# Minibinder design against Strongyloides ribosome-binding factor A

Target, ribosome-binding factor A (possibly a single domain): MNYNIEVEKKLKRNLTKFKHIIDGIVQDIVYKEINNIVMYKKVNSTSDISDILKPYVIELSLLVEKRNNIDFKNISFIELSELEFQKEILRQLIITLRNKLGNLYIETLNVEKNDNLLKQSKSNKTSILKHLKKILFH

Starting binder: MRLSGRDELILFYVLVSDDLEEKAEKAAKSNPEIAEEFRRALYLFSDKVRDILSRNLSDEEIFAELRKLKKEFAEFQRRLRR

Computed backbone of the complex, before any changes:
Amino acid sequence: MNYNIEVEKKLKRNLTKFKHIIDGIVQDIVYKEINNIVMYKKVNSTSDISDILKPYVIELSLLVEKRNNIDFKNISFIELSELEFQKEILRQLIITLRNKLGNLYIETLNVEKNDNLLKQSKSNKTSILKHLKKILFH
Amino acid sequence: MRLSGRDELILFYVLVSDDLEEKAEKAAKSNPEIAEEFRRALYLFSDKVRDILSRNLSDEEIFAELRKLKKEFAEFQRRLRR
Repeated sequence: MNYNIEVEKKLKRNLTKFKHIIDGIVQDIVYKEINNIVMYKKVNSTSDISDILKPYVIELSLLVEKRNNIDFKNISFIELSELEFQKEILRQLIITLRNKLGNLYIETLNVEKNDNLLKQSKSNKTSILKHLKKILFH
Repeated sequence: MRLSGRDELILFYVLVSDDLEEKAEKAAKSNPEIAEEFRRALYLFSDKVRDILSRNLSDEEIFAELRKLKKEFAEFQRRLRR
């Protein structure tokens, strides 16, 4: 295709016009990731948050490099648009997931402090996990 | 990150429909026959996407249908040089 300023403007316009599509996809992925983490993993440090995000950050870096090396003579507008949407989905996913994992970590610290005061850690742990699910998905 | 077949199909459809609507509108004054070609293509792709979504297909089946749609759209663009 012939890449020019009008194509660039249309790509940016489409990201805004179809933001609700992007947001829906991001929310579905975030829901699946948070549910898996609450059920099977623990977020005990900011390092755990970074480890969870790392595959998405790497994938975004690869898509950015792919975008920067595009031969515009060999790509359609739709294909370029799909790449731009995939990049934006990853950006929004990383931002959203980081915020939710940060909140999960803070809530875990608060609950552990209260649990130590009550000396009922075994029975409280299941209730804590259920409570955190309610906060993250309301 | 791997999108579901449904999400990939919907993303393809909204981008294609927006492109076809714009081209039809731009051609409407100067070449109404070309504008009608773009509108017919829009209706055709809309019907095919609705049909695919109405079936309970796996992601791999949706990816296969999407590849067919992308090929059809590329052939349409070549025919109209748009």

All structures and binding effects described here came from computational prediction rather than from measurement.

## Step 1: L11->F/D18->M

The binder changes L11->F/D18->M were predicted to be harmful, so the starting design remained the running best. F11 kept the leucine's contact with target F85 and added E82 and Q86. M18 lay against target N14, F18 and F85 but gave up salt bridges to R13 and K17. The binder also shifted, pulling its F12 and V16 off target I78, and these losses may have outweighed the new packing.

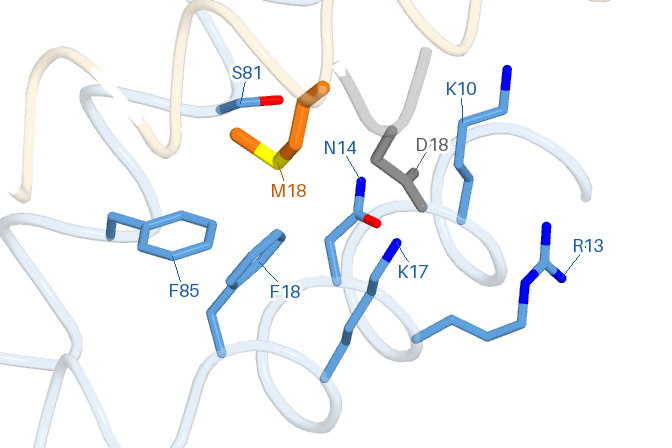
D18->M near target R13, N14, K17, F18 and F85, with the old side chain gray, the new one orange and target residues blue. Here and below, any dashes link polar atoms that lie close in one sampled model; only those that persist from model to model count as bonds in the text.

## Step 2: L15->M/D18->S

L15->M/D18->S was predicted to be very harmful and was dropped. M15 met the same target residues as leucine (S81, E82 and F85), though binder V16 lost target I78. S18 stayed on target F18 and traded both salt bridges for a hydrogen bond to N14. Flexible methionine may have fitted less snugly, or serine covered too little surface.

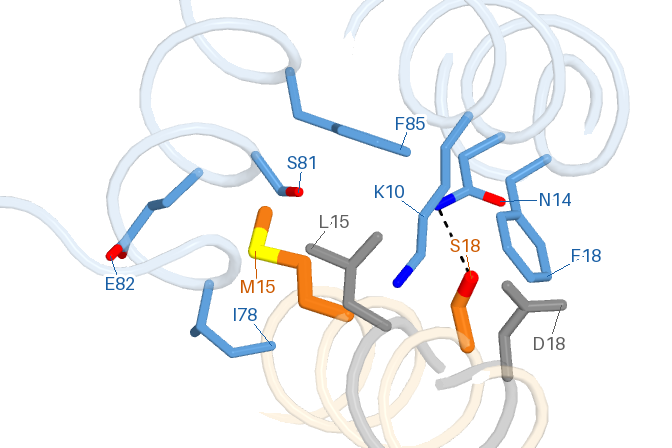
L15->M/D18->S among target N14, F18, S81, E82 and F85.

## Step 3: E8->R/F73->Y

Predicted to be harmful, E8->R/F73->Y was also set aside. Binder residue 8 only grazed target Q86 with either charge, and Y73 rested on target I78 as phenylalanine had. Binder V14 even gained target I21, so the contacts did not explain the result.

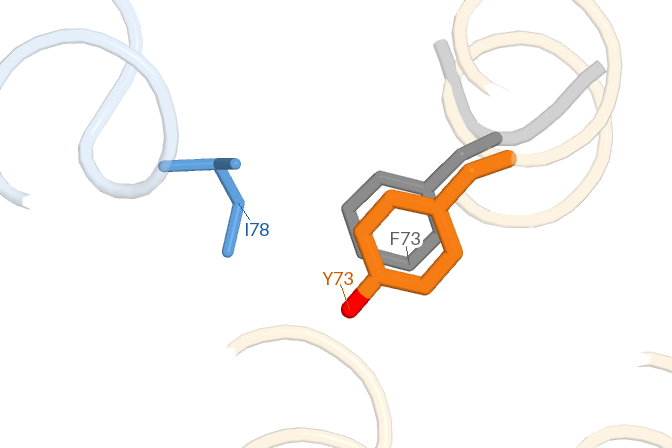
F73->Y beside target I78.

## Step 4: D18->N/Q77->E

D18->N/Q77->E was predicted to be helpful, and both changes entered the running best. In helix 1, N18 stayed against target F18 and replaced the salt bridges with hydrogen bonds to N14 and K17, suggesting that a neutral amide suited this site. In helix 3, E77 brushed target S76 and I78, where glutamine had made no lasting contact. Binder V14 gained target I21, and binder D19 gained I78. Neither change was tested alone.

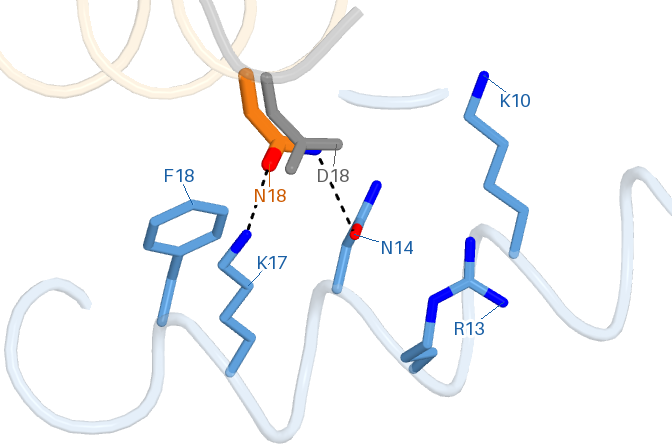
D18->N with target R13, N14, K17 and F18.

## Step 5: L15->E/N18->Y

Against the new running best, L15->E/N18->Y was predicted to be harmful and was discarded. The binder docked differently: E15 had no stable partner, and Y18 left target N14, K17 and F18 for E88, R91 and a hydrogen bond to Q92. A carboxylate was probably a poor substitute for leucine between target E82 and F85, although the bulky tyrosine may have contributed.

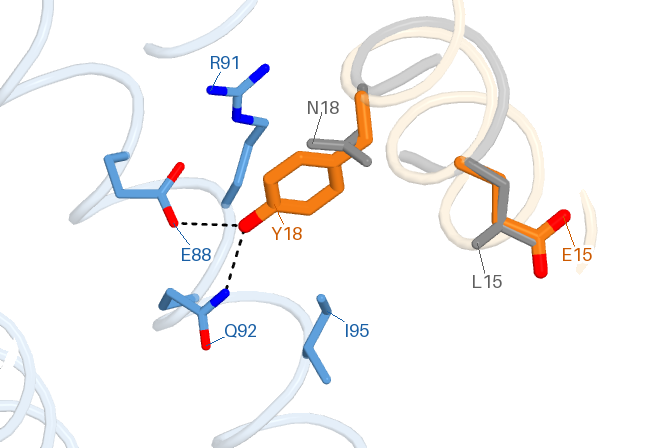
L15->E/N18->Y with target E88, R91 and Q92, the old binder overlaid on the new pose.

## Step 6: V14->A/D19->H

The pair V14->A/D19->H was predicted to be harmful and was not kept. A14 still touched target F18 but fell short of I21. H19 stayed on target I78 without the aspartate's salt bridge to K10. Either loss could have been responsible.

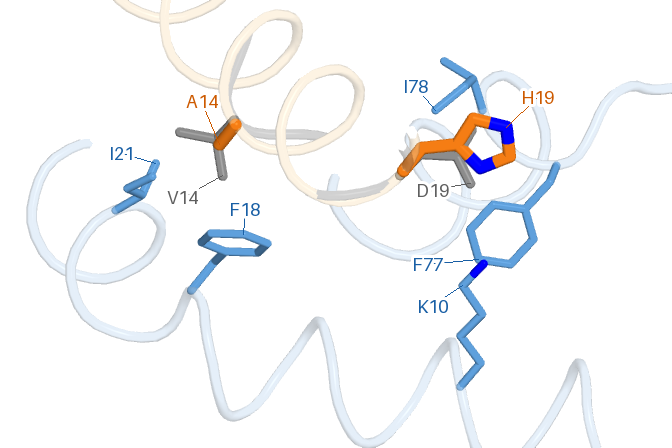
V14->A/D19->H near target K10, F18, I21 and I78.

## Step 7: L3->E/L15->H

L3->E/L15->H was rejected, having been predicted to be severely harmful. The binder adopted another orientation, in which H15 lost the leucine's hold on target S81, E82 and F85. In the binder's N-terminal loop, L3 had skimmed target I25 and I29, whereas E3 formed a salt bridge with R98. As in step 5, a polar residue at position 15 accompanied a different pose, suggesting that leucine anchored the helix.

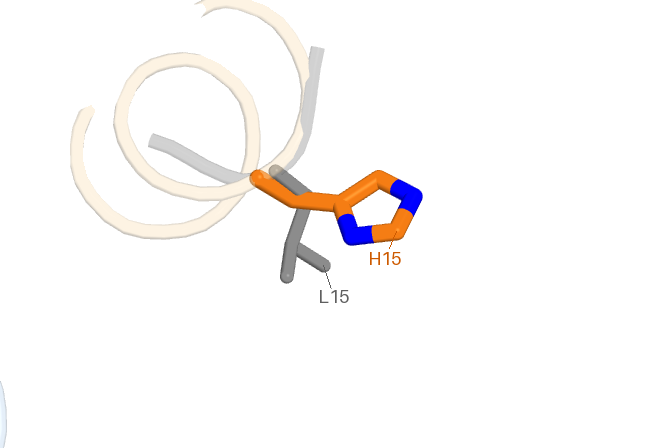
L15->H with the old binder overlaid on the new pose and no target residue near enough to draw.

## Step 8: M1->H/S4->W

M1->H/S4->W was predicted to be harmless but no better, leaving the running best unchanged. H1 lost the methionine's packing against target I29, I89 and L90 and its backbone hydrogen bond to E59. New contacts along the loop may have compensated: W4 leaned on target K32, which serine had hardly reached, and binder R2 settled against target P55, Y56 and E59.

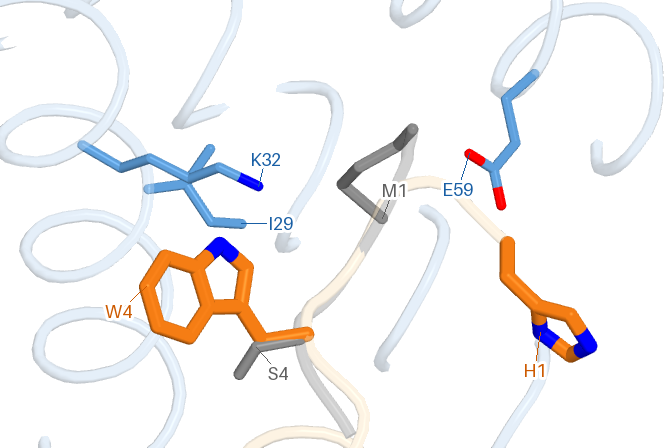
M1->H/S4->W near target I29, K32 and E59, the old binder overlaid on the new pose.

## Step 9: D7->F/F12->I

The helix 1 changes D7->F/F12->I were predicted to be harmful and went no further. F7 lay against target I25 and D28, removing a close pairing of negative charges, but another appeared between binder E8 and target E82. Residue 12 moved from target I78 to E82, and binder M1 lost target I89 and L90. Reduced hydrophobic contact was a plausible cause.

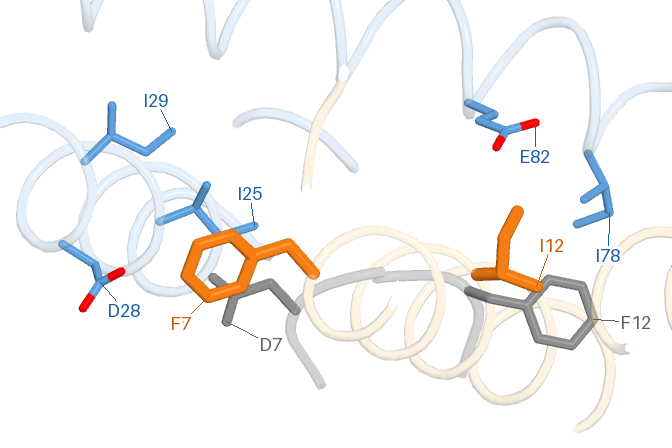
D7->F/F12->I with target I25, D28, I78 and E82.

## Step 10: I10->L/L15->F

I10->L/L15->F was predicted to be very harmful and was dropped. Binder residue 10 made no persistent target contact in either form. F15 kept target S81, E82 and F85 and reached I78, but binder V16 lost I78, and binder L11 moved from target F85 to I25. The ring may have been too large for the site, displacing its neighbours.

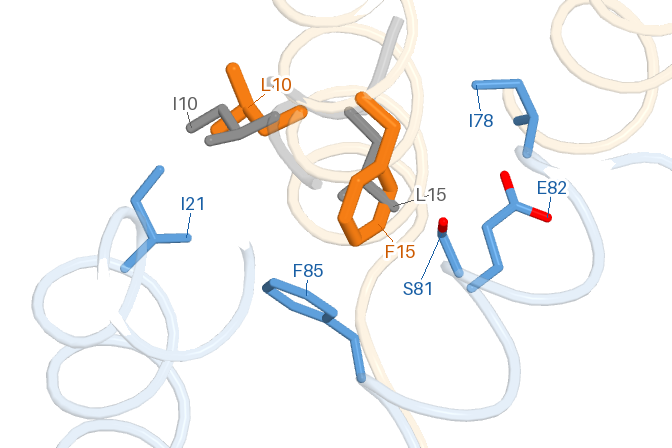
I10->L/L15->F among target I21, I78, S81, E82 and F85.

## Step 11: M1->I/V14->Y

The running best stood after M1->I/V14->Y, which was predicted to be strongly harmful. I1 retained target I89, L90 and the backbone hydrogen bond to E59, losing only I29. Y14 contacted target F18 and I21 just as valine had. Tyrosine may have crowded that site, but the contacts did little to explain so large an effect.

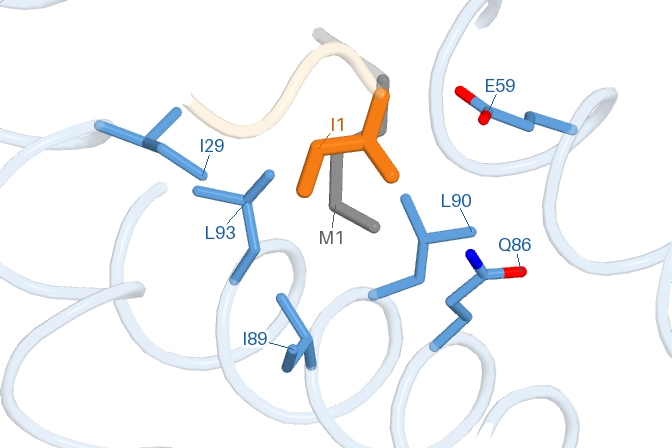
M1->I near target I29, E59, I89 and L90.

## Step 12: M1->F/D19->H

M1->F/D19->H was predicted to be helpful, and both changes were carried forward. F1 kept target L90 and packed against P55, Y56 and E59, giving up I29, I89 and the backbone hydrogen bond. Binder L3 took over target I89, and binder D7 was no longer close to the like-charged target D28. H19 again held target I78 without the K10 salt bridge, and binder N18 lost its hydrogen bond to target N14. An aromatic ring plausibly suited the proline and tyrosine surface, though its effect was not separated from that of H19.

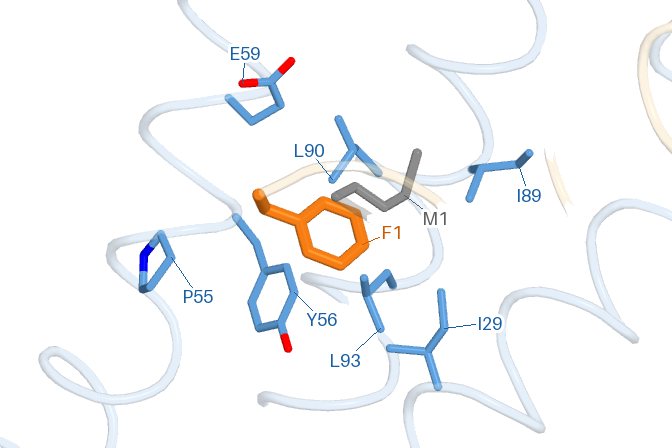
M1->F with target I29, P55, Y56, E59, I89 and L90.

## Step 13: L11->I/E22->D

Compared with this running best, L11->I/E22->D was predicted to be neutral and was not adopted. I11 added target I25, E82 and I89 to the leucine's contact with F85, and binder N18 regained its hydrogen bond to target N14. The shorter D22 lost the salt bridge to target K10, so gains and losses may have cancelled.

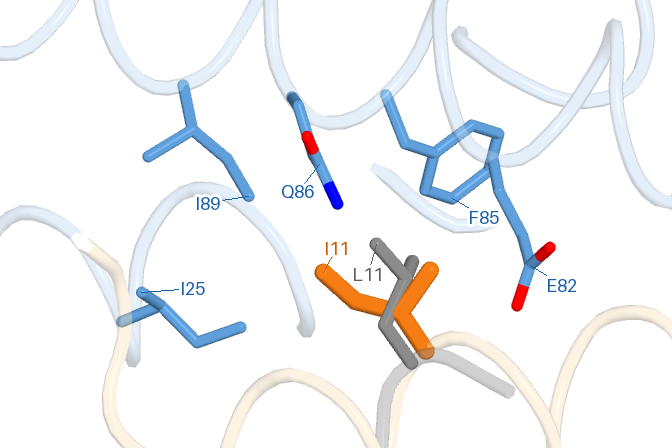
L11->I among target I25, E82, F85 and I89.

## Step 14: V14->A/V16->A

V14->A/V16->A was predicted to be highly harmful and was discarded. A14 kept target F18 but lost I21, while A16 scarcely reached target I78, where valine had been seated. Trimming both side chains probably left hydrophobic surface poorly covered on either flank of binder helix 1.

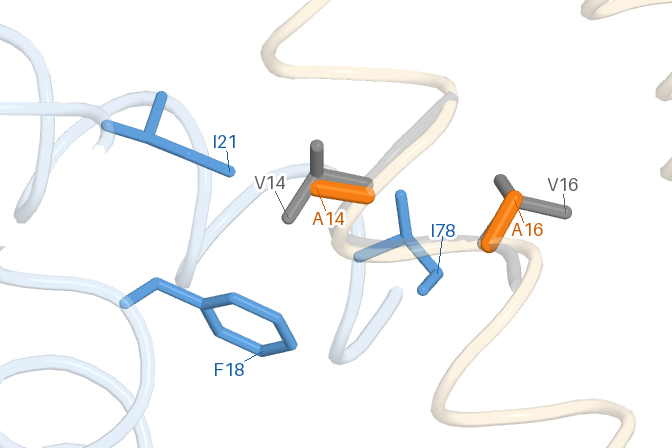
V14->A/V16->A beside target F18, I21 and I78.

## Step 15: V14->A/D59->N

Predicted to be harmful, V14->A/D59->N was not retained. A14 once more lost target I21, while binder residue 59, in helix 3, had no regular target contact before or after. Every pair containing A14 had now fared worse, which suggested that valine's reach to I21 mattered.

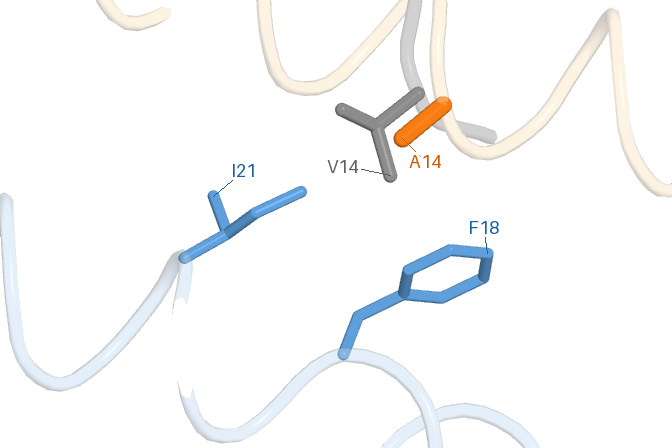
V14->A next to target F18 and I21.

## Step 16: D7->S/F73->V

D7->S/F73->V was predicted to be harmless, though it did not displace the running best. S7 touched target I25 as aspartate had, and V73 in helix 3 kept only a glancing contact with target I78. Neither the charge at binder position 7 nor the ring at 73 appeared essential.

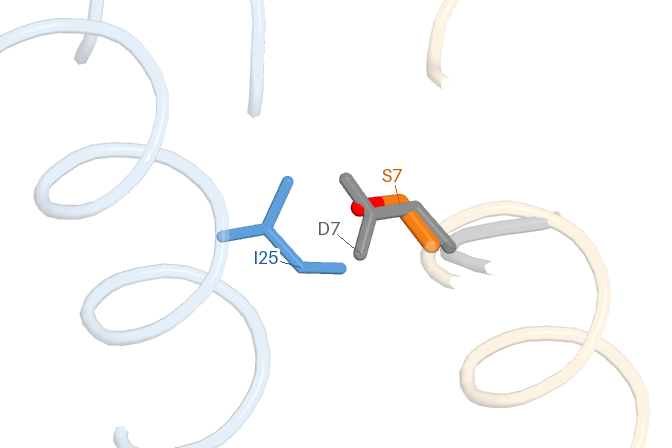
D7->S beside target I25.

## Step 17: F12->H/F38->Y

F12->H/F38->Y was predicted to make little difference and was left out. H12 exchanged the phenylalanine's packing against target I78 for contact and a hydrogen bond with E82, perhaps an even trade. Binder residue 38, in helix 2, stayed out of the interface.

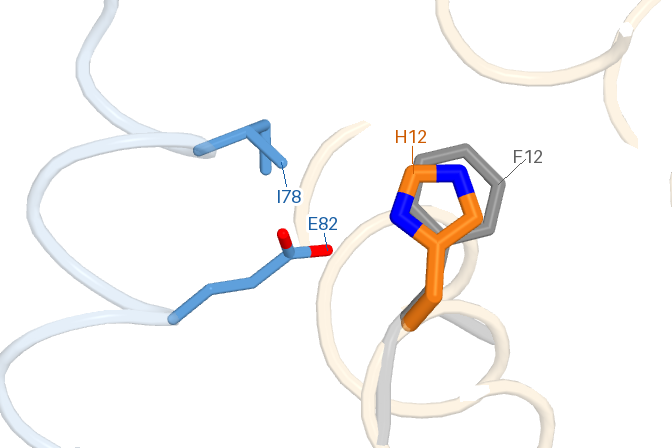
F12->H with target I78 and E82.

## Final design

The overall best came from step 12 and carried M1->F/D18->N/D19->H/Q77->E. It was predicted to be far better than the start, with a confidently modelled interface.

Final binder: FRLSGRDELILFYVLVSNHLEEKAEKAAKSNPEIAEEFRRALYLFSDKVRDILSRNLSDEEIFAELRKLKKEFAEFERRLRR

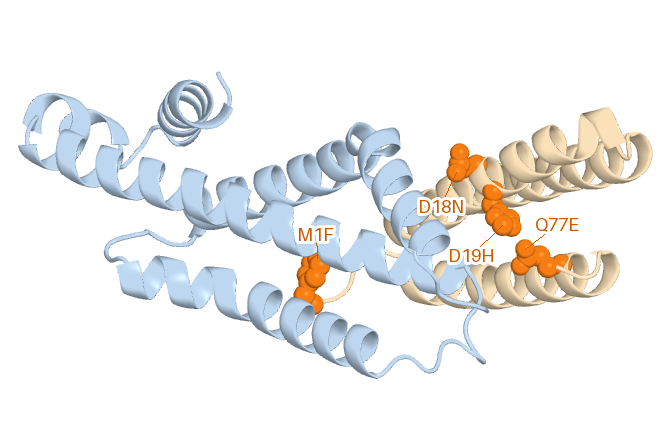
The final complex, with the target pale blue, the binder pale orange and side chains that differ from the start as orange spheres.

## What the predictions favored

The predictions favored medium-sized aliphatic side chains at the core of binder helix 1: L15 against target S81, E82 and F85, V14 against F18 and I21, and V16 against I78. Leucine or isoleucine served at binder position 11, facing target F85. Because changes came in pairs, these preferences remained inferences.

Around that core, the best design placed aromatic F1 against target P55, Y56, E59 and L90, the N18 amide against K17 and F18, and H19 against I78. Binder E22 and K70 formed salt bridges with target K10 and E82, respectively. The binder tolerated S7, H12 and V73.

The predictions argued most consistently against replacing binder L15, whether with a polar, flexible or aromatic residue, and against shrinking or enlarging V14. Designs with methionine, serine or tyrosine at binder position 18 also fared worse. Added bulk was not favored when its new contacts came with the loss of neighbouring hydrophobic packing.